Edits to a minibinder against a bacterial SnoaL-like domain-containing protein

The starting design was an 89-residue helical minibinder, modelled with two helices and the loop between them lying against a bacterial SnoaL-like domain-containing protein. All structures and binding outcomes here come from computation, and none was measured.

Target sequence: MRILSIDVSDEEIKNMVIEWNELLAVEKYEEALSMFSSDNLEAEWTPDLLEQAVYGYGVIGYTREEIKEMFGPEEYKITSIFDNKEKDKIINSIEVSRDLNFKDENVIGMVHYDCIPLNGELSDLTARFHIKKIDEKNITLKFLDLHVM

Starting binder sequence: LPKKITELRMQAQYYRDLVNAYEAGEANGGEDVDFGEVLHEIQRIVRKMSKKFNDPDYVNSLPEKDLEELRELYDLFEYLKGKLEEILS

In silico complex, binder last:
Amino acid sequence: MRILSIDVSDEEIKNMVIEWNELLAVEKYEEALSMFSSDNLEAEWTPDLLEQAVYGYGVIGYTREEIKEMFGPEEYKITSIFDNKEKDKIINSIEVSRDLNFKDENVIGMVHYDCIPLNGELSDLTARFHIKKIDEKNITLKFLDLHVM
Amino acid sequence: LPKKITELRMQAQYYRDLVNAYEAGEANGGEDVDFGEVLHEIQRIVRKMSKKFNDPDYVNSLPEKDLEELRELYDLFEYLKGKLEEILS
Repeated sequence: MRILSIDVSDEEIKNMVIEWNELLAVEKYEEALSMFSSDNLEAEWTPDLLEQAVYGYGVIGYTREEIKEMFGPEEYKITSIFDNKEKDKIINSIEVSRDLNFKDENVIGMVHYDCIPLNGELSDLTARFHIKKIDEKNITLKFLDLHVM
Repeated sequence: LPKKITELRMQAQYYRDLVNAYEAGEANGGEDVDFGEVLHEIQRIVRKMSKKFNDPDYVNSLPEKDLEELRELYDLFEYLKGKLEEILS
């Protein structure tokens, strides 16, 4: 789990999400999950479940055959931002929202990462993260899910 | 495009079910659901869809049937946004 200062810049948060993408681009699902808080998750993410979520275009709980029926025979993998000719669009799609007042007072913001590159092309897949306050000086990110936006 | 429409419809139905359950006084009427977070997500969806509808190249690239479905989904998200704003007022 990576710990950031509460005064961290949006750019540093975006860089953390970029690193997450690059780990997934080389299929290091466990390392990608270890970057983030897993505390108090109702659904525990595993490397296999994250790979399933990517393969299923954000949909989990279905067999590979069912996913192929829904989305066709293509197998989806996250690919490198830096190998993509539209890398600037992908990087600019990472949106940091702060000063949010949700019911959980420790959730002080969100990160949305749209246009996730799948199989070398931009997609409608979005990753969502909470920005969680650990204490008065420190925050972490918590990976929530993948879904279409 | 069919993948996007399918996923947006699933999201819209999920949010509609949350609002309907709240209005009916059911168990998920705010205890386990953060409607502030839900509103924030719907606001993002509405903003991004509005941007795309204002892009003539995007609009002209779509079959009319798909554009109609997307517009119906947009209207549903706008409706749900209004309901959530009432819930949180």

The binder's first helix ran from target F71 and Y76 to V148, and its loop touched target K103. Its second helix crossed the strands carrying target E95, H112, R128 and H130, with target L100 and F102 at one end and D114 and D124 at the other. Each round edited the template, meaning the best binder so far, and was compared with it.

Round 1 made I45V in the second helix, where the isoleucine lay against target M149. Predicted binding was essentially unchanged, and the edit was not kept. Valine still reached M149, which suggests that the extra carbon of isoleucine added little.

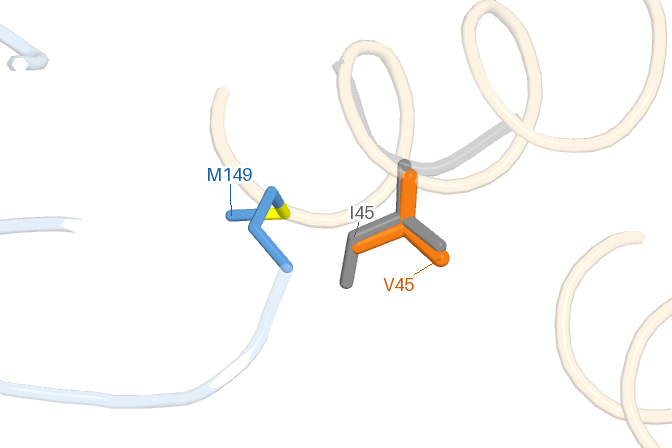
I45V beside target M149, with the old side chain in gray, the new one in orange and target residues in blue. Each close-up shows one of several predicted models, with close polar atoms joined by dashes; the text follows the consensus of the predictions, so the two can differ.

Round 2 combined D34E and K48Q. Loop residue D34 had touched target F102 and K103, hydrogen-bonding to the K103 backbone, while K48 in the second helix formed a salt bridge with target D114. The pair was computed to be neutral and was left behind. E34 added a hydrogen bond to the backbone of target D104, and Q48 held D114 through a hydrogen bond instead. A small gain may have offset a small loss.

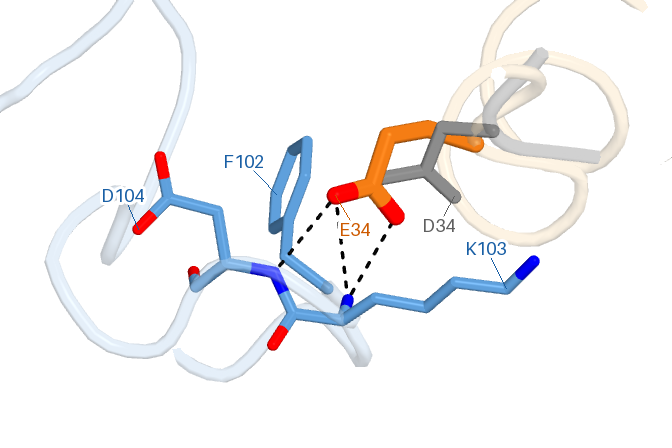
D34E with target F102, K103 and D104.

Round 3 tried H40K, replacing a second-helix histidine that rested on target L100 and F102. The variant was predicted to bind about as well as the template, which stayed. Lysine only grazed L100, so the histidine's packing had apparently been worth little.

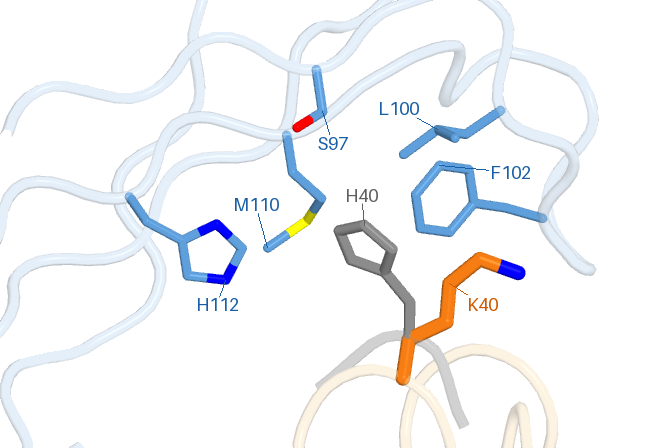
H40K among target L100, F102, M110 and H112.

Round 4 replaced the same histidine, on target L100 and F102, through H40F. This design was predicted to bind better and became the template. Phenylalanine kept both contacts and also reached target M110. A large nonpolar ring probably suited this greasy patch better than polar histidine or charged lysine.

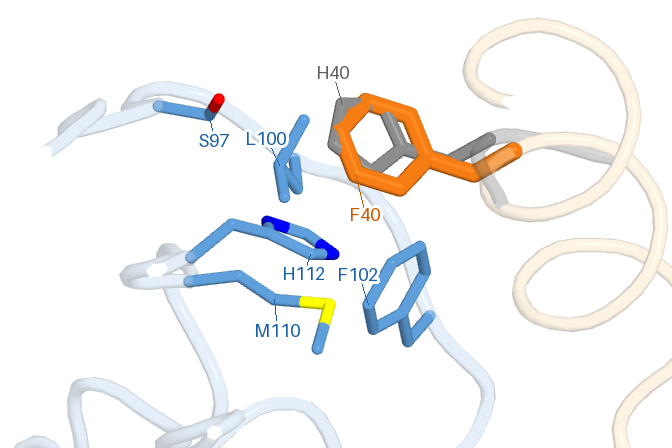
H40F among target L100, F102, M110 and H112.

Round 5 paired R47S with K48G in the second helix. R47 had formed a salt bridge with target E95, and K48 had formed one with target D114 while leaning on M149. The combination was computed to be unfavorable and was dropped. Neither new residue held a steady contact with the target. Losing both charge pairs is a plausible cause, as is glycine's tendency to destabilize a helix, but the edits were not tested separately.

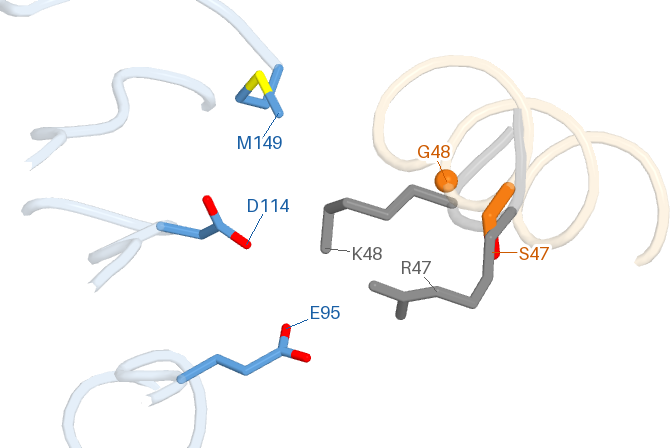
R47S and K48G near target E95, D114 and M149.

Round 6 introduced F40L and R44M. F40 had covered target L100, F102 and M110, while R44, a turn further along, paired with target E95 and D114 and lay on H112. The variant was predicted to bind worse, so the template stood. L40 merely brushed L100 and M110, and M44 touched target H112 and M149 but could form no salt bridges. Thinner packing, lost charge pairing or both could have been responsible.

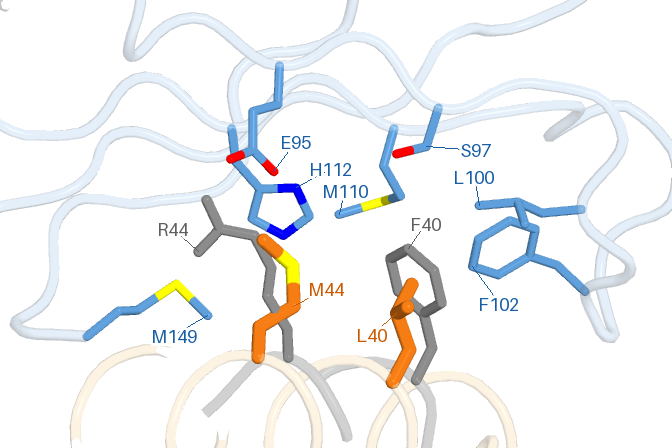
F40L and R44M with target E95, L100, F102, M110, H112 and M149.

Round 7 made Q11E in the first helix, where the glutamine hydrogen-bonded to the backbone of target V148. The computed effect was negligible, and the edit was not adopted. Glutamate bonded to target H147 instead, apparently an even trade.

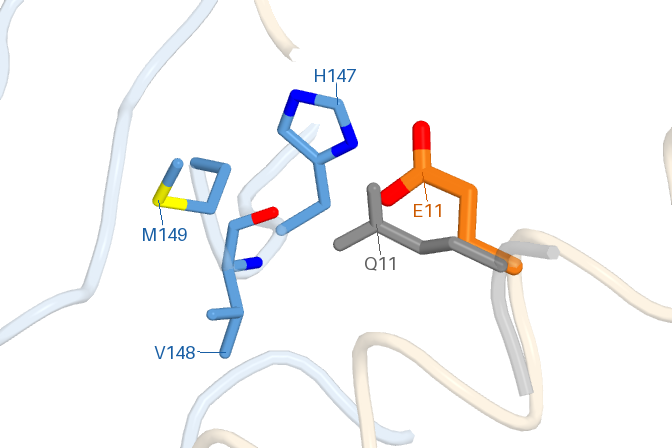
Q11E beside target H147, V148 and M149.

Round 8 brought together T6I, E37M and E41L. T6, in the first helix, touched target F71. In the second helix, E37 lay on target F102 and hydrogen-bonded to H130, while E41 touched target M110, hydrogen-bonded to H112 and formed a salt bridge with R128. The set was computed to be favorable, and all three edits entered the template. I6 stayed on F71, M37 lay against F102 and H130, and L41 rested on M110 and R128. Burying a carboxylate means stripping away its water, so nonpolar side chains may have suited this surface despite the lost polar bonds. This round alone could not apportion the credit.

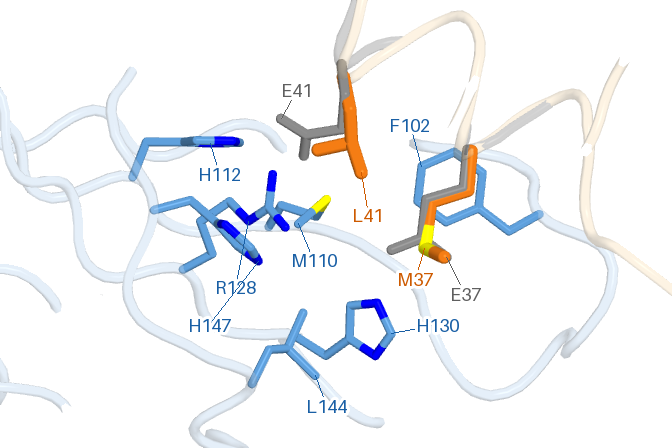
E37M and E41L facing target F102, M110, H112, R128 and H130.

Round 9 combined Q11N and N28D. Q11 had rested on target H147 and bonded to the V148 backbone, whereas loop residue N28 had no lasting target contact. The result was predicted to bind better, and both edits were carried forward. N11 kept the H147 contact without the backbone bond, and D28 remained off the interface. These local contacts do not explain the gain. Farther away, binder K3 picked up target G56, I67 and the G72 backbone, so the first helix may have settled differently.

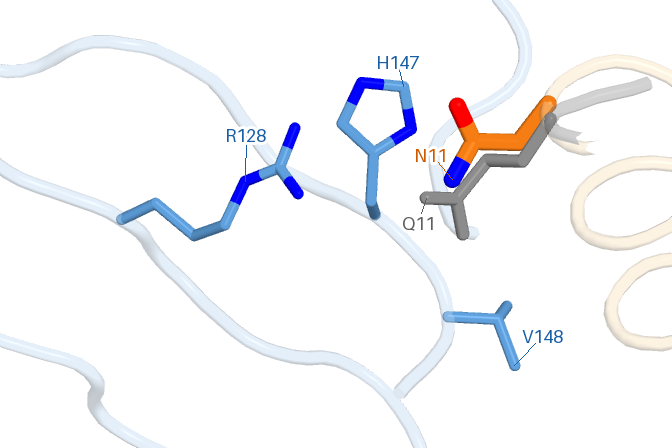
Q11N with target R128, H147 and V148.

Round 10 tested G29P with M37E. Loop residue G29 had no steady partner on the target, and M37 lay against target F102 and H130. Binding was predicted to be worse, and neither edit was kept. P29 also stayed clear of the target, while E37 retained both neighbors and regained its hydrogen bond to H130. Either the returning charge or a stiffer loop could have carried the cost.

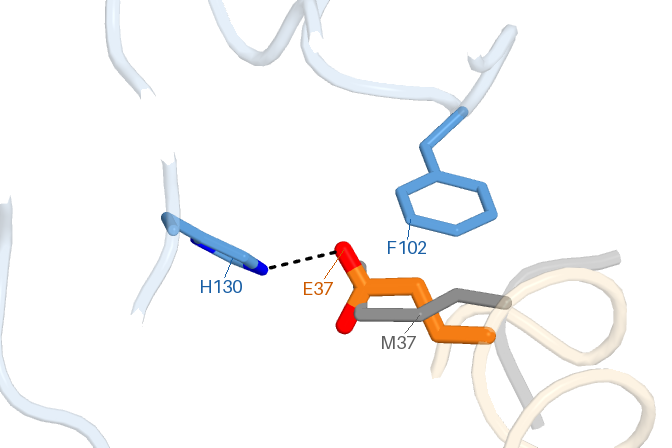
M37E beside target F102 and H130.

Round 11 made M37E alone, again replacing the methionine on target F102 and H130. It was computed to be strongly unfavorable and was discarded. Glutamate touched both residues, hydrogen-bonded to H130 and even formed a salt bridge with target R128, although binder K3 lost target G56 and I67. The new polar bonds probably did not repay the cost of placing a charge beside F102. This isolated methionine as the preferred residue of the two in this template.

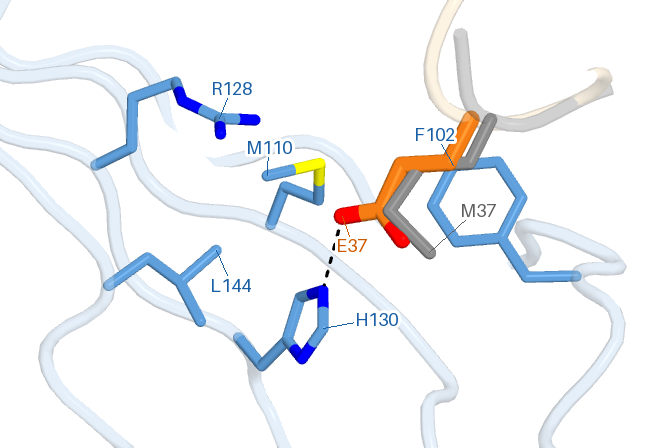
M37E among target F102, M110, R128 and H130.

Round 12 joined G36N to M37E. G36, early in the second helix, only skimmed target F102, and M37 sat on F102 and H130. This variant was predicted to bind worse and was set aside. N36 made glancing contact with target N101 and F102, while E37 lay on F102 and bonded to H130. The loss was consistent with the cost of glutamate at 37, though the contacts do not show why it was milder than with M37E alone.

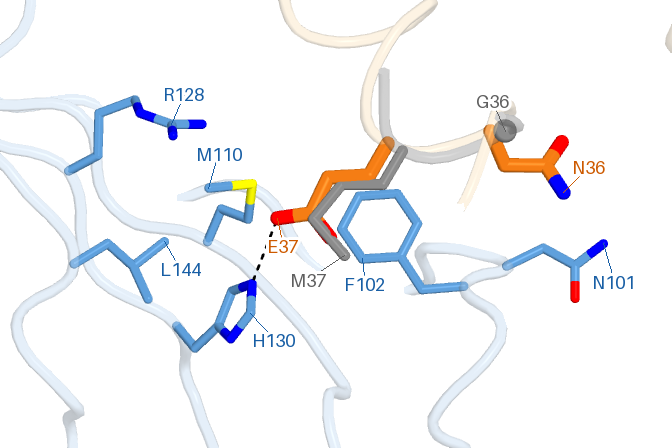
G36N and M37E near target N101, F102, R128 and H130.

Round 13 combined G36N with I45Q, at positions that lightly touched target F102 and M149, respectively. The design was predicted to bind far worse and was not kept. The modelled complex was too uncertain to assign new contacts. Glutamine removed a nonpolar side chain that valine had preserved in round 1, which may have mattered, but neither edit could be singled out.

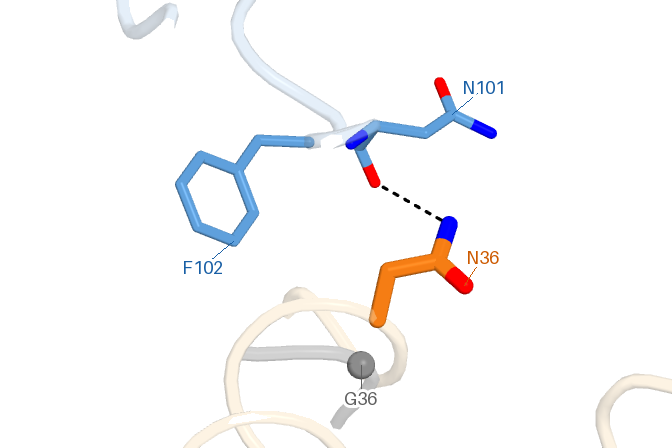
G36N near target N101 and F102.

Round 14 tried L41D, where leucine had rested on target M110 and R128. The edit was computed to be highly unfavorable, and leucine stayed. Aspartate hydrogen-bonded to target H112, formed a salt bridge with R128 and touched M149, but gave up M110. As at position 37, nonpolar packing seemed to be worth more than polar bonds from an acid. Aspartate is also a poor helix former.

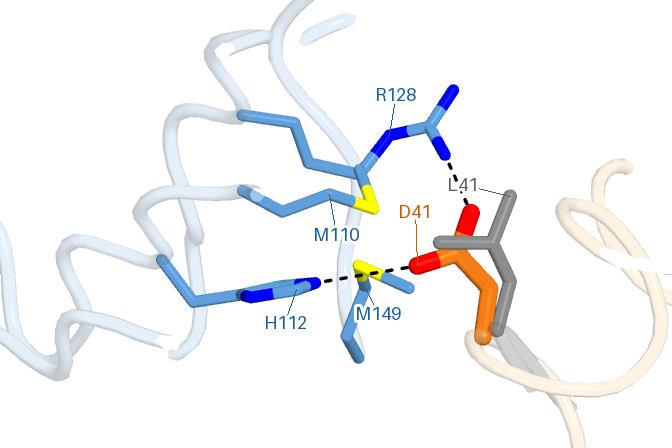
L41D among target M110, H112, R128 and M149.

Round 15 grouped R16Q, G36N and M37E. R16, in the first helix, had no stable target contact, G36 grazed target F102, and M37 lay on F102 and H130. Predicted binding was much worse, leaving the template in place. Q16 stayed off the target, N36 brushed target N101 and F102, and E37 again touched F102 and bonded to H130. The glutamate was the likeliest cause, given round 11, though the other edits may have contributed.

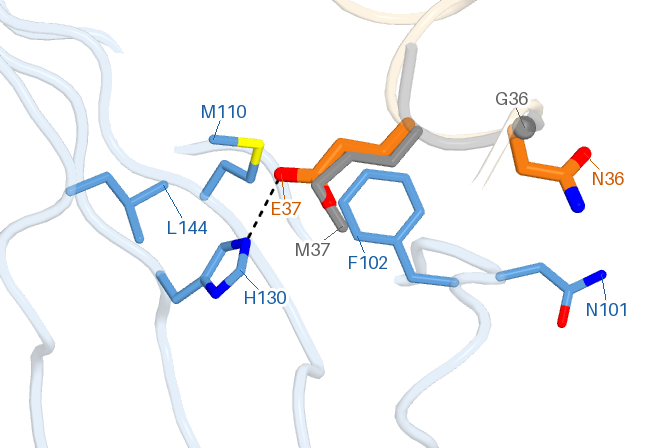
G36N and M37E with target N101, F102, M110 and H130.

Round 16 made I6W in the first helix, where isoleucine sat against target F71. The variant was predicted to bind far worse and was dropped. Tryptophan spread over target V59, Y62, M70 and F71, while binder M10 lost target V59 and binder K3 lost its bond to the target G72 backbone. The bulky ring may have displaced its neighbors from a closer fit.

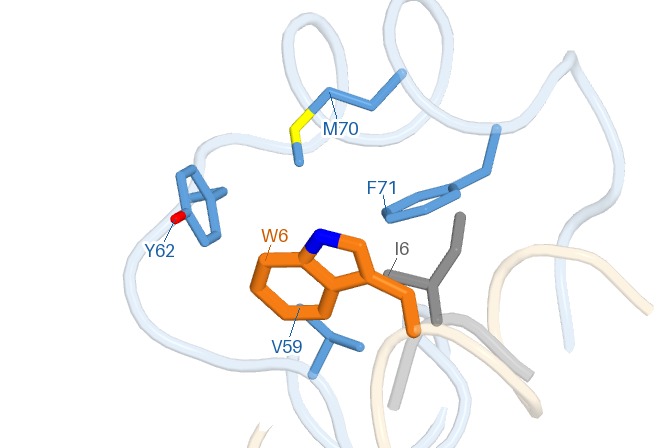
I6W among target V59, Y62, M70 and F71.

The best design overall was the template from round 9, carrying T6I, Q11N, N28D, E37M, H40F and E41L. It was predicted to bind far better than the starting design, and its interface was modelled with confidence.

Final binder sequence: LPKKIIELRMNAQYYRDLVNAYEAGEADGGEDVDFGMVLFLIQRIVRKMSKKFNDPDYVNSLPEKDLEELRELYDLFEYLKGKLEEILS

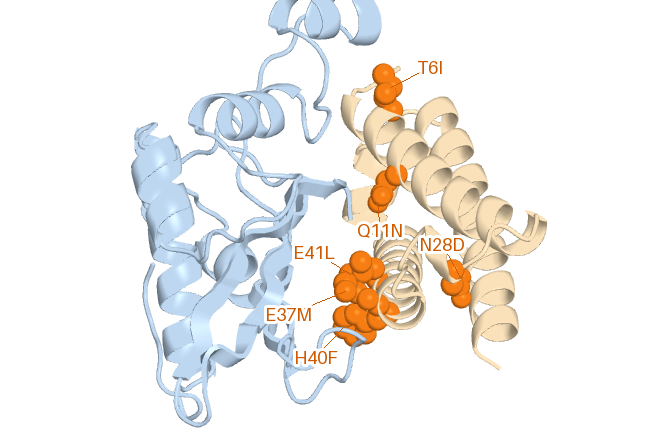
The whole final complex, with the target in pale blue, the binder in pale orange and side chains that differ from the start as orange spheres.

For this target, the predictions favored a nonpolar center on the binder's second helix: an aromatic ring at 40 over target L100, F102 and M110, methionine at 37 against target F102 and H130, and leucine at 41 on target M110 and R128. Single edits supported each choice. Beside that center, binder R44, K48 and K52 paired with target E95, D114 and D124, respectively. Keeping this basic edge looked prudent, although the evidence came from combined edits and glutamine at 48 was tolerated alongside D34E.

On the first helix, the favored arrangement had binder K3 among target Y57, I67, F71 and Y76, binder K4 paired with target D124, and binder E7 and N11 against target H147, with a medium-sized side chain such as isoleucine at 6. Of these, only positions 6 and 11 were varied. The predictions argued most clearly against acids at binder 37 and 41, even when they formed salt bridges, and against tryptophan at 6, despite its wider reach across the target.